User: The target is a bacterial transcriptional regulator of the Rrf2 family, possibly just one domain of it.

Target sequence: MQITRQSEYAIKTLIEIAKAPFGEVLSTKFIAEQQDIPEDFLKKTIKLLSMGDLVTTQRGTRGGVRLAKPAEKITVADIVSSIEGPIALNVCLSPGYECPNKSNCKVSGVLAKAQHAMLKELKNVTLDELV

Starting minibinder, 94 residues: SDAEANAELDRAVLFYLNEFMGAFRRVLAENPGASREELERAAEYLVAVYAHKFVRFAVENVGGDDLEKDVRMRKRHTRRLIRLARRAARRLLQ

This is the structural model for those sequences.
């Protein structure tokens, strides 16, 4: 798993939405202006967040985006995985990884422990804590 | 159009299913001593990886201006990819 600029903007976008009362819709233009990012980049990010069930969108003159669930139910891990994809659970069996001997198994164990620690931290922080 | 988007998503589902099967076959070939449980976890990880690759493709390349309808259609195709990939993984583990 890699944490990119898009993940950073996704978190900031959700913080902006979460500042409003739950269920309130914010326009993509407003969010883009607050985050100082291009609106088309924001729209793609919102599509990924919606595919991950973190936001819902509305059309029309009062259209935009709102949280799909309360901020207390959204972890940073949820946000990052919606953007970056799944967090690795077993590095030894990842495509293209070769585990040639016992010493490589020890190396994979260290990396798995580090990924677990990172995942634990990301799962332990909810969106409401960042507002 | 909806019909064109749906057809493109159908083709993409088949493409990512084939990519998933190739990746999982490689895991099987490279890990002959792995337990069934380890291989099942790897399969579920790869299903999620290739489902996300499909999602990014769909978001970036199959457009429409109705975001809500686009998301629903893409979720339906994503669920189908996941079901097909899980079925393929089970067959490869027999």
């Amino acid at each position: 798993m890699q944490i990119t600029r898009q993940s950073e903007y996704a978190i900031k976008t959700l913080i902006e939405i979460a500042k409003a009362p739950f269920g309130e819709v914010l326009s993509t233009k407003f969010i883009a202006e607050q985050q100082d990012i291009p609106e088309d980049f924001l729209k793609k990010t919102i599509k990924l967040l919606s595919m991950g069930d973190l936001v819902t969108t509305q059309r029309g003159t009062r259209g935009g985006v709102r949280l799909a669930k309360p901020a207390e139910k959204i972890t940073v891990a949820d946000i990052v995985s919606s953007i970056e994809g799944p967090i690795a659970l077993n590095v030894c069996l990842s495509p293209g990884y070769e585990c040639p001997n016992k010493s490589n198994c020890k190396v994979s164990g260290v990396l798995a422990k580090a990924q677990h620690a990172m995942l634990k931290e990301l799962k332990n922080v909810t969106l409401d804590e960042l507002v | 159009s909806d019909a064109e988007a749906n057809a493109e998503l159908d083709r993409a589902v088949l493409f990512y299913l084939n990519e998933f099967m190739g990746a999982f076959r490689r895991v099987l070939a490279e890990n002959p001593g792995a337990s069934r449980e380890e291989l099942e976890r790897a399969a579920e990880y790869l299903v999620a990886v290739y489902a996300h690759k499909f999602v990014r493709f769909a978001v970036e390349n199959v457009g429409g201006d109705d975001l809500e309808k686009d998301v629903r259609m893409r979720k339906r195709h994503t669920r189908r990819l996941i079901r097909l990939a899980r079925r393929a993984a089970r067959r490869l583990l027999q």

What is the site like?

Expert: It includes a helical stretch of the target bearing K44, K47, L48 and M51, a helix end and loop from I83 to A88, and a loop around P95. All structures and binding outcomes here are predictions drawn from modelled interfaces, not measurements. Each mutant is compared with the baseline, the best binder so far.

User: Rank A to V at position 48 against the starting baseline: which binds more strongly?

Expert: The baseline is predicted to bind more strongly. Either side chain, on binder helix 2, rests against target P86, but in the mutant, binder N31 and A42 lose target L93, and binder Y45 trades target A88 for S94. The extra bulk may disturb the neighbouring fit.

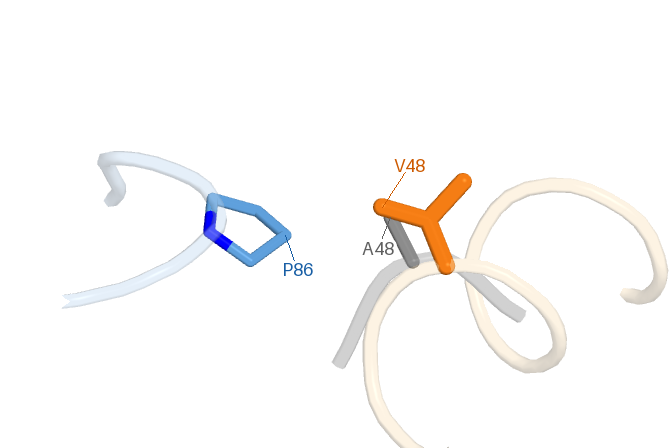
A to V at position 48 beside target P86, with the old side chain gray, the new one orange and the target blue. Throughout, dashed lines are the polar contacts of just the one model drawn; the description keeps to bonds found in a majority of the models.

User: Will the target be bound less tightly after E to Y at position 38?

Expert: No, about equally tightly in the prediction, so the baseline stays. The glutamate on helix 2 grazes target L93, while tyrosine reaches target P100. Binder N31 loses target L93, perhaps cancelling that gain.

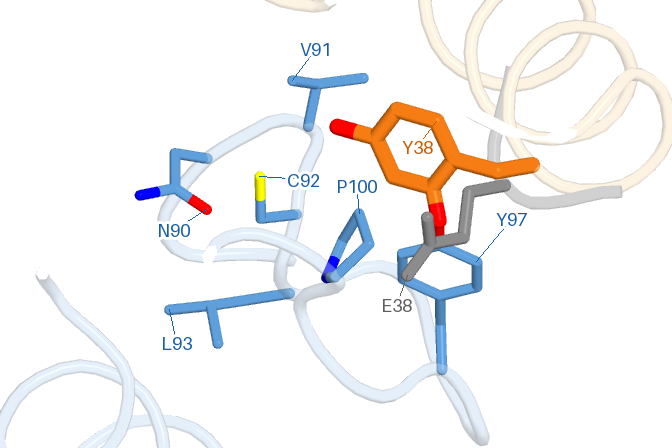
E to Y at position 38, with target residues including L93, Y97 and P100.

User: Is R to D at position 56 a gain-of-affinity change?

Expert: No, it sharply reduces predicted affinity. From helix 2, arginine lies against target L48 and hydrogen-bonds to target Q6 and the I83 backbone. The mutant cannot be placed reliably, plausibly because short, negative aspartate has neither the reach nor the hydrogen-bond donors.

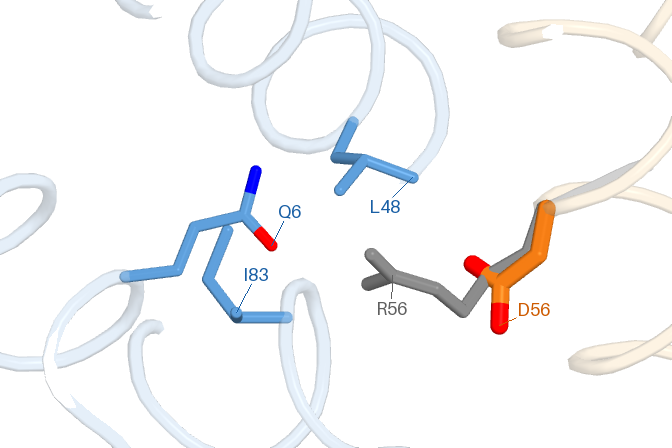
R to D at position 56, overlaid on the baseline pose beside target Q6, L48 and I83.

User: Would N to V at position 31 make a stronger or a weaker candidate?

Expert: Weaker, the prediction suggests. This loop asparagine touches target L93, whereas valine finds no lasting contact. A more hydrophobic side chain does not automatically pair with a nearby leucine.

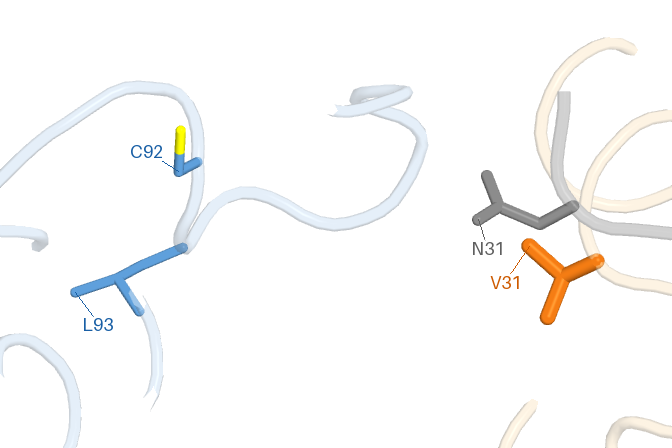
N to V at position 31, near target C92 and L93.

User: Should I expect R to E at position 56, L to M at 67 and K to L at 75 to leave binding intact?

Expert: Expect it to worsen. Binder E56 only brushes target I83, losing arginine's hydrogen bonds. On helix 3, binder M67 keeps target K47 and T57, while L75 keeps target M51 but gives up lysine's salt bridge to D53 and hydrogen bond to the S50 backbone. The lost polar links probably matter, though no single change can be blamed.

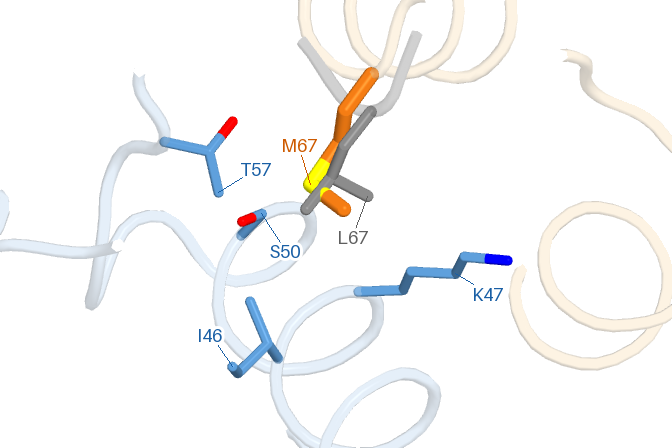
L to M at position 67, among target I46, K47, S50 and T57.

User: Do R to K at position 26, D to E at 65 and K to Y at 75 cost us anything?

Expert: Yes, predicted binding weakens. Binder position 26 loses a faint touch on target G96, and loop position 65 has no stable partner either way. Binder Y75 retains target M51 without the links to S50 and D53, a plausible cause that this combination cannot isolate.

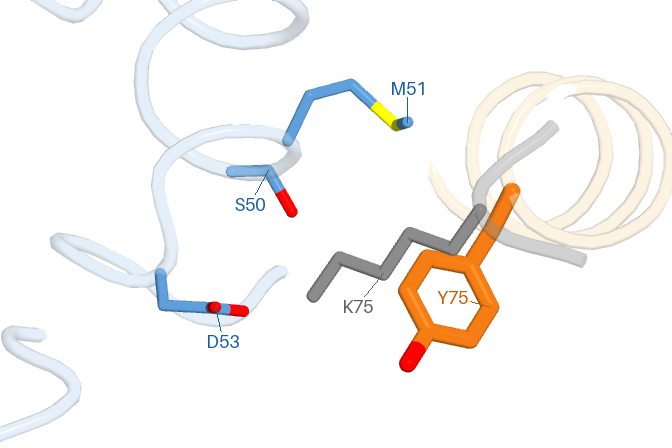
K to Y at position 75, beside target S50, M51 and D53.

User: Rank A to I at position 42, H to E at 52 and K to W at 75, together, against the baseline.

Expert: The baseline is predicted to bind far more strongly. There, binder A42 meets target L93, binder H52 on helix 2 hydrogen-bonds to the target backbone at I83 and G85, and binder K75 pairs with target D53. The mutant has no dependable pose, so the damage cannot be apportioned.

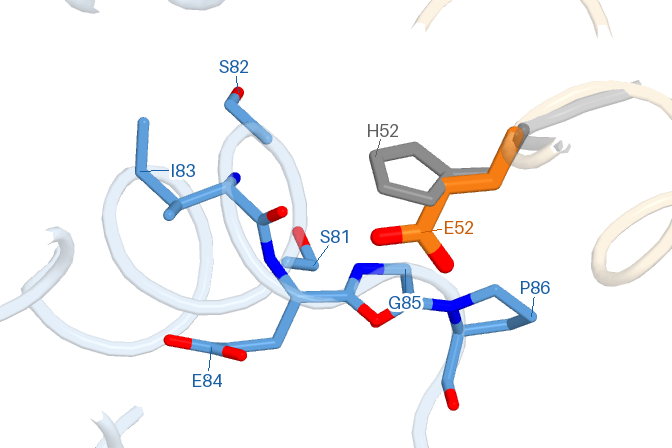
H to E at position 52, overlaid on the baseline pose beside target S81 through P86.

User: Will the target be held less tightly after L to I at position 39?

Expert: No, predicted binding is about equal, and the baseline stays. This helix 2 leucine only skims target L93, and isoleucine makes no consistent contact, so there seems little to lose.

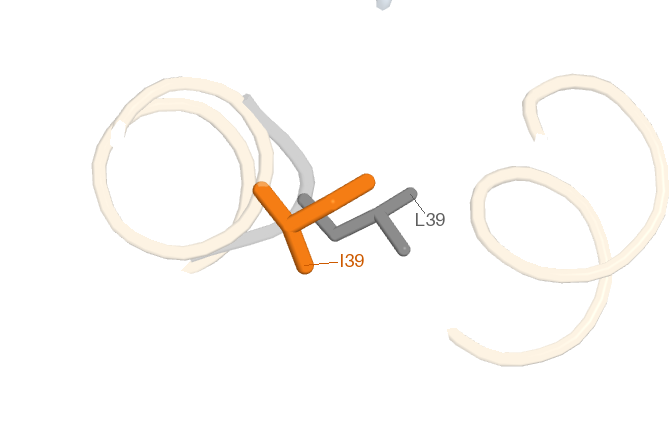
L to I at position 39, with no target residue close enough to draw.

User: Does R to T at position 56 gain affinity?

Expert: No, it reduces predicted affinity. Threonine keeps none of arginine's contacts with target Q6, L48 and I83. Since it is neutral, the trouble with the acidic replacements probably goes beyond negative charge to the loss of arginine's reach and bonding.

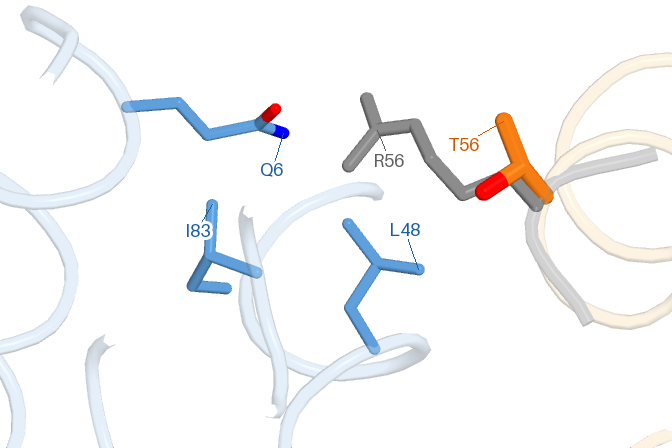
R to T at position 56, with target Q6, L48 and I83.

User: Would H to N at position 52, D to E at 65 and L to Y at 67 make a stronger or a weaker candidate?

Expert: Neither; it is predicted to be about equivalent, and is not kept. Binder N52 touches target G85 but lacks histidine's backbone hydrogen bonds. Binder E65 stays unengaged, and position 67 moves from target K47 and T57 to R59. The contacts do not explain why these losses are tolerated.

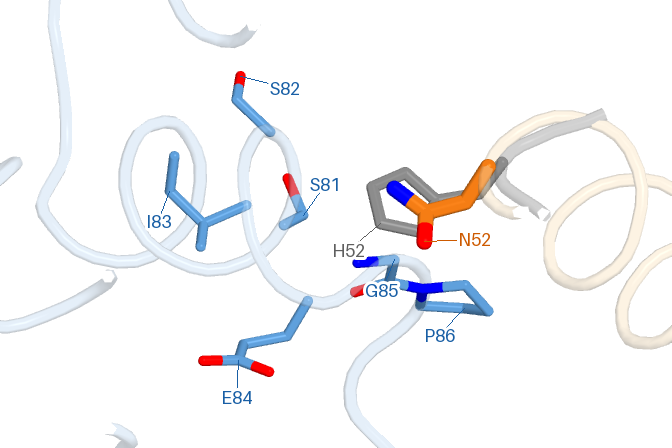
H to N at position 52, beside target S81 through P86.

User: Should V to L at position 55 leave binding intact, or alter it?

Expert: Alter it for the worse, by prediction. On helix 2, leucine adds target L48 to valine's contact with M51. New polar links also form elsewhere, but binder A42, L46 and H52 lose their packing against target L93, P95 and I83, respectively. A local gain may unsettle the wider interface.

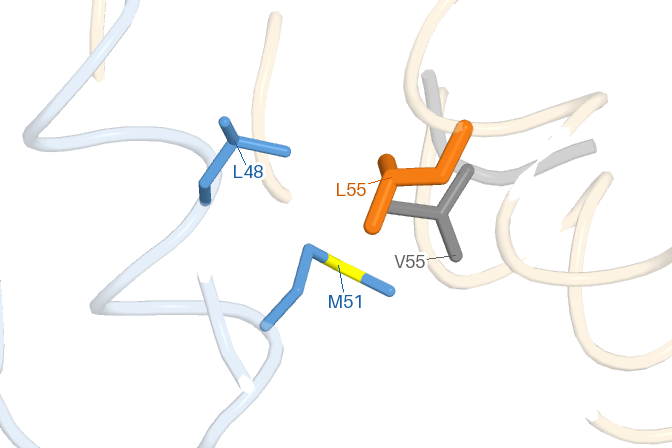
V to L at position 55, against target L48 and M51.

User: Do V to W at position 27, H to L at 52 and K to N at 75 cost anything?

Expert: Yes, a great deal of predicted binding, and no trustworthy pose emerges. In the baseline, V27 on helix 1 touches target L93. Tryptophan might crowd that spot, leucine cannot make histidine's side-chain hydrogen bonds, and asparagine cannot form the salt bridge to target D53. Any of these could contribute.

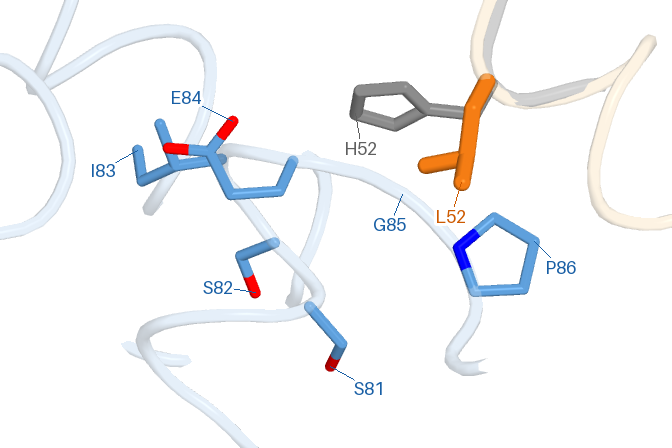
H to L at position 52, overlaid on the baseline pose beside target S81 through P86.

User: Is there an affinity gain from R to H at position 41, V to I at 49 and D to N at 66?

Expert: No, modelled affinity falls. Binder position 41 loses a glancing contact with target N90, while 49 and 66 keep target P86 and R59, respectively. Contacts with target L93 and A88 are lost elsewhere, echoing the mutant at position 48, so added bulk near target P86 is a suspect.

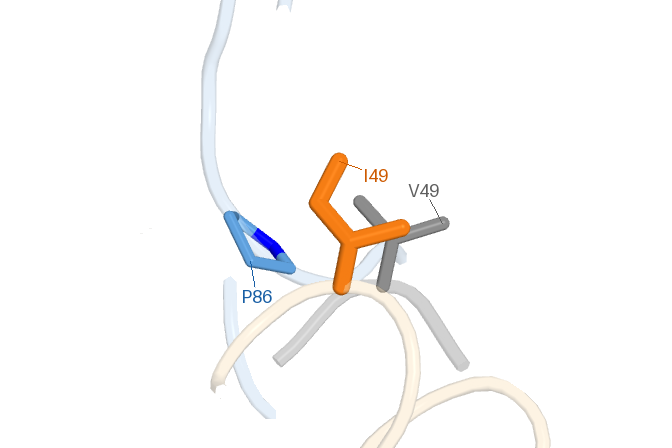
V to I at position 49, against target P86.

User: Would V to L at position 59 be a stronger or a weaker candidate?

Expert: Stronger, according to the prediction, and it becomes the baseline. Valine on helix 2 touches target K44, K47 and L48; leucine exchanges K44 for M51, perhaps covering this hydrophobic patch better. Binder V62 and E68 also gain hydrogen bonds with target K47 and T57, respectively.

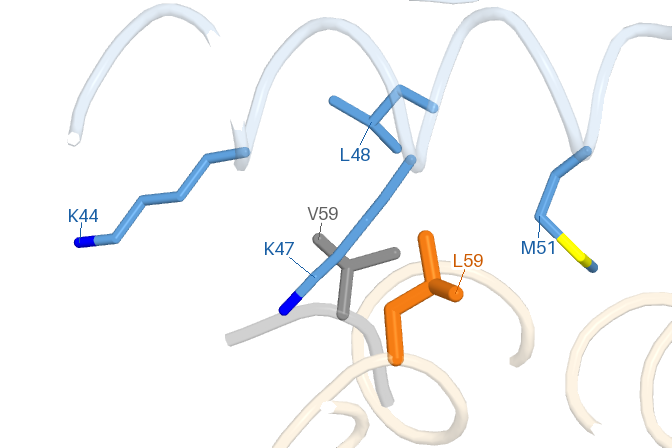
V to L at position 59, among target K44, K47, L48 and M51.

User: Should I expect Y to H at position 45, V to D at 62 and K to Y at 75 to leave binding intact?

Expert: Expect it to become much worse. The pose shifts, and binder H45 keeps only target P95, losing tyrosine's contacts with P86, A88 and S94. Binder D62 forms a salt bridge with target K47 in place of a backbone hydrogen bond, while binder Y75 swaps the salt bridge to target D53 for a hydrogen bond and loses S50. The new links apparently fail to compensate.

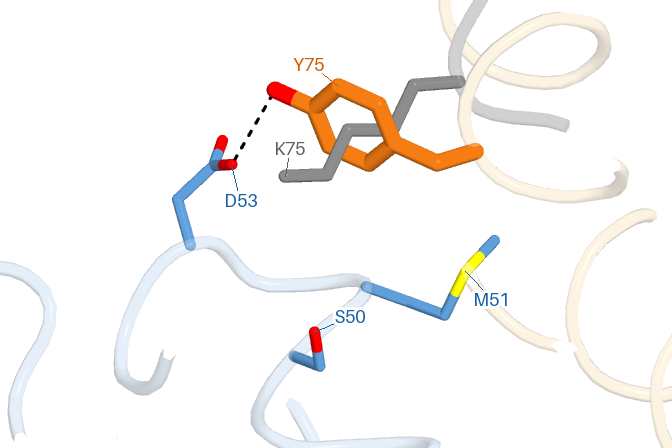
K to Y at position 75, with target S50, M51 and D53.

User: Does K to I at position 75, alone, cost us anything?

Expert: Yes, predicted binding drops steeply. The binder adopts a different pose, with isoleucine against target M118 instead of S50, M51 and D53. This suggests that lysine's polar links help hold the binder at its site.

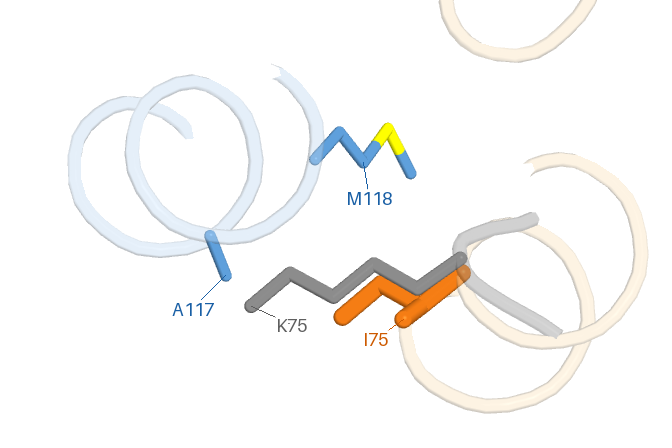
K to I at position 75, with the old binder overlaid on the new pose near target A117 and M118.

User: Rank R to A at position 41, L to V at 59 and R to Y at 74, together, against the baseline.

Expert: The mutant is predicted to be stronger, and all three changes enter the baseline. Binder position 41 has no lasting contact either way, and V59 returns to target K44, K47 and L48. On helix 3, Y74 keeps arginine's contact with target M51 and also lies against and hydrogen-bonds to K47.

The pose shifts: binder E60 pairs with target K44, and binder G64 replaces V62 in bonding to target K47. Replacing a positive charge near that lysine with an aromatic ring may help, but no mutant isolates it.

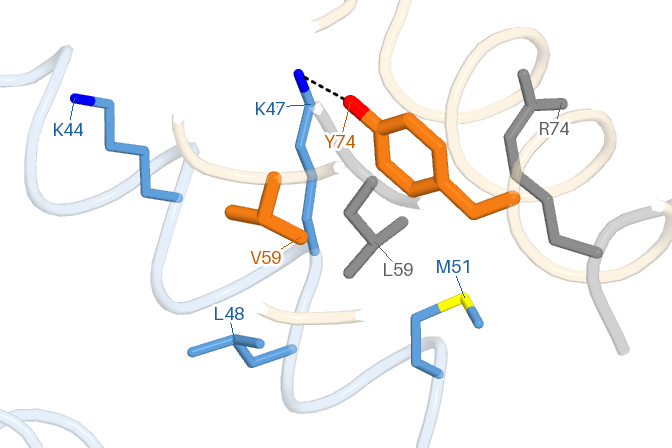
L to V at position 59 and R to Y at 74, with target K44, K47, L48 and M51.

User: Will the target be bound less tightly after E to D at position 30, R to F at 56 and G to P at 64?

Expert: Yes, far less tightly in the prediction. Binder D30 avoids glutamate's close approach to the like-charged target E98. However, binder F56 keeps only target L48, losing the bonds to Q6 and I83, and binder P64 loses glycine's backbone bond to target K47. Those losses probably outweigh any relief from repulsion.

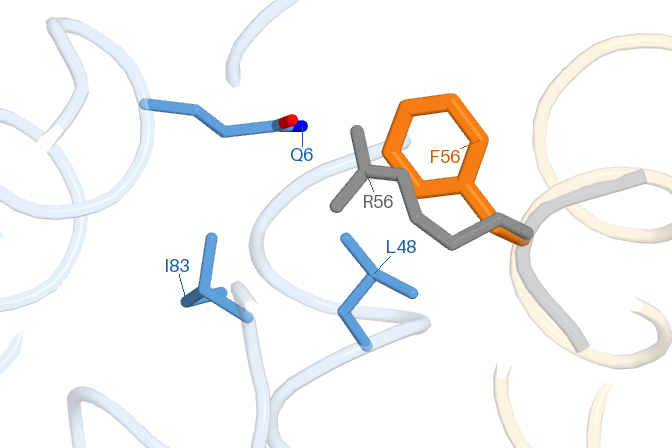
R to F at position 56, beside target Q6, L48 and I83.

User: Which design is best overall?

Expert: The one carrying R to A at position 41 and R to Y at 74, with position 59 back at its original valine. It is predicted to bind far better than the start, with a confidently modelled interface.

Final sequence: SDAEANAELDRAVLFYLNEFMGAFRRVLAENPGASREELEAAAEYLVAVYAHKFVRFAVENVGGDDLEKDVRMYKRHTRRLIRLARRAARRLLQ

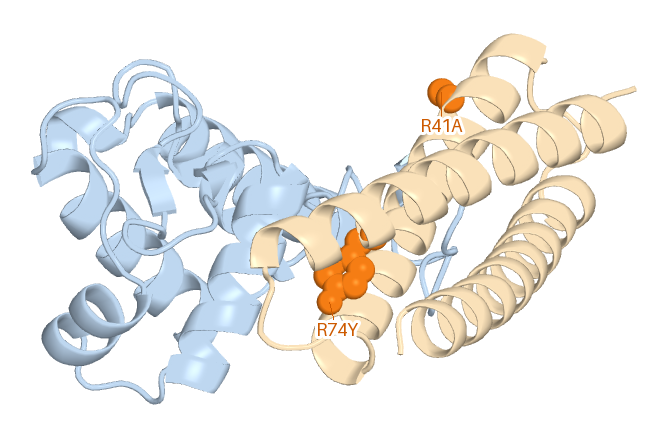
The final complex, with the target pale blue, the binder pale orange and the side chains that differ from the start as orange spheres.

User: What does this target want from a binder?

Expert: The predictions favor polar anchors around a closely fitted hydrophobic surface. Binder R56 supplies long-reaching hydrogen bonds to target Q6 and the I83 backbone, and binder K75 supplies a positive partner for target D53. Every mutant replacing either fares worse. Binder H52 bonds to the target backbone at I83 and G85, although asparagine is tolerated in one combination.

Around target P86, the predictions favor binder Y45 with compact A48 and V49. Along the target's K44 to M51 stretch, they favor valine at binder position 55 and valine or leucine at 59, depending on context. The best design also meets target K47 with Y74 and the G64 backbone, and pairs its acidic E60, D65, D66 and D70 with target K44, K43, R59 and K47, respectively.

The predictions argue against adding bulk at binder positions 48 and 55, and possibly 49, against valine at 31, and above all against giving up the polar anchors at 56 and 75.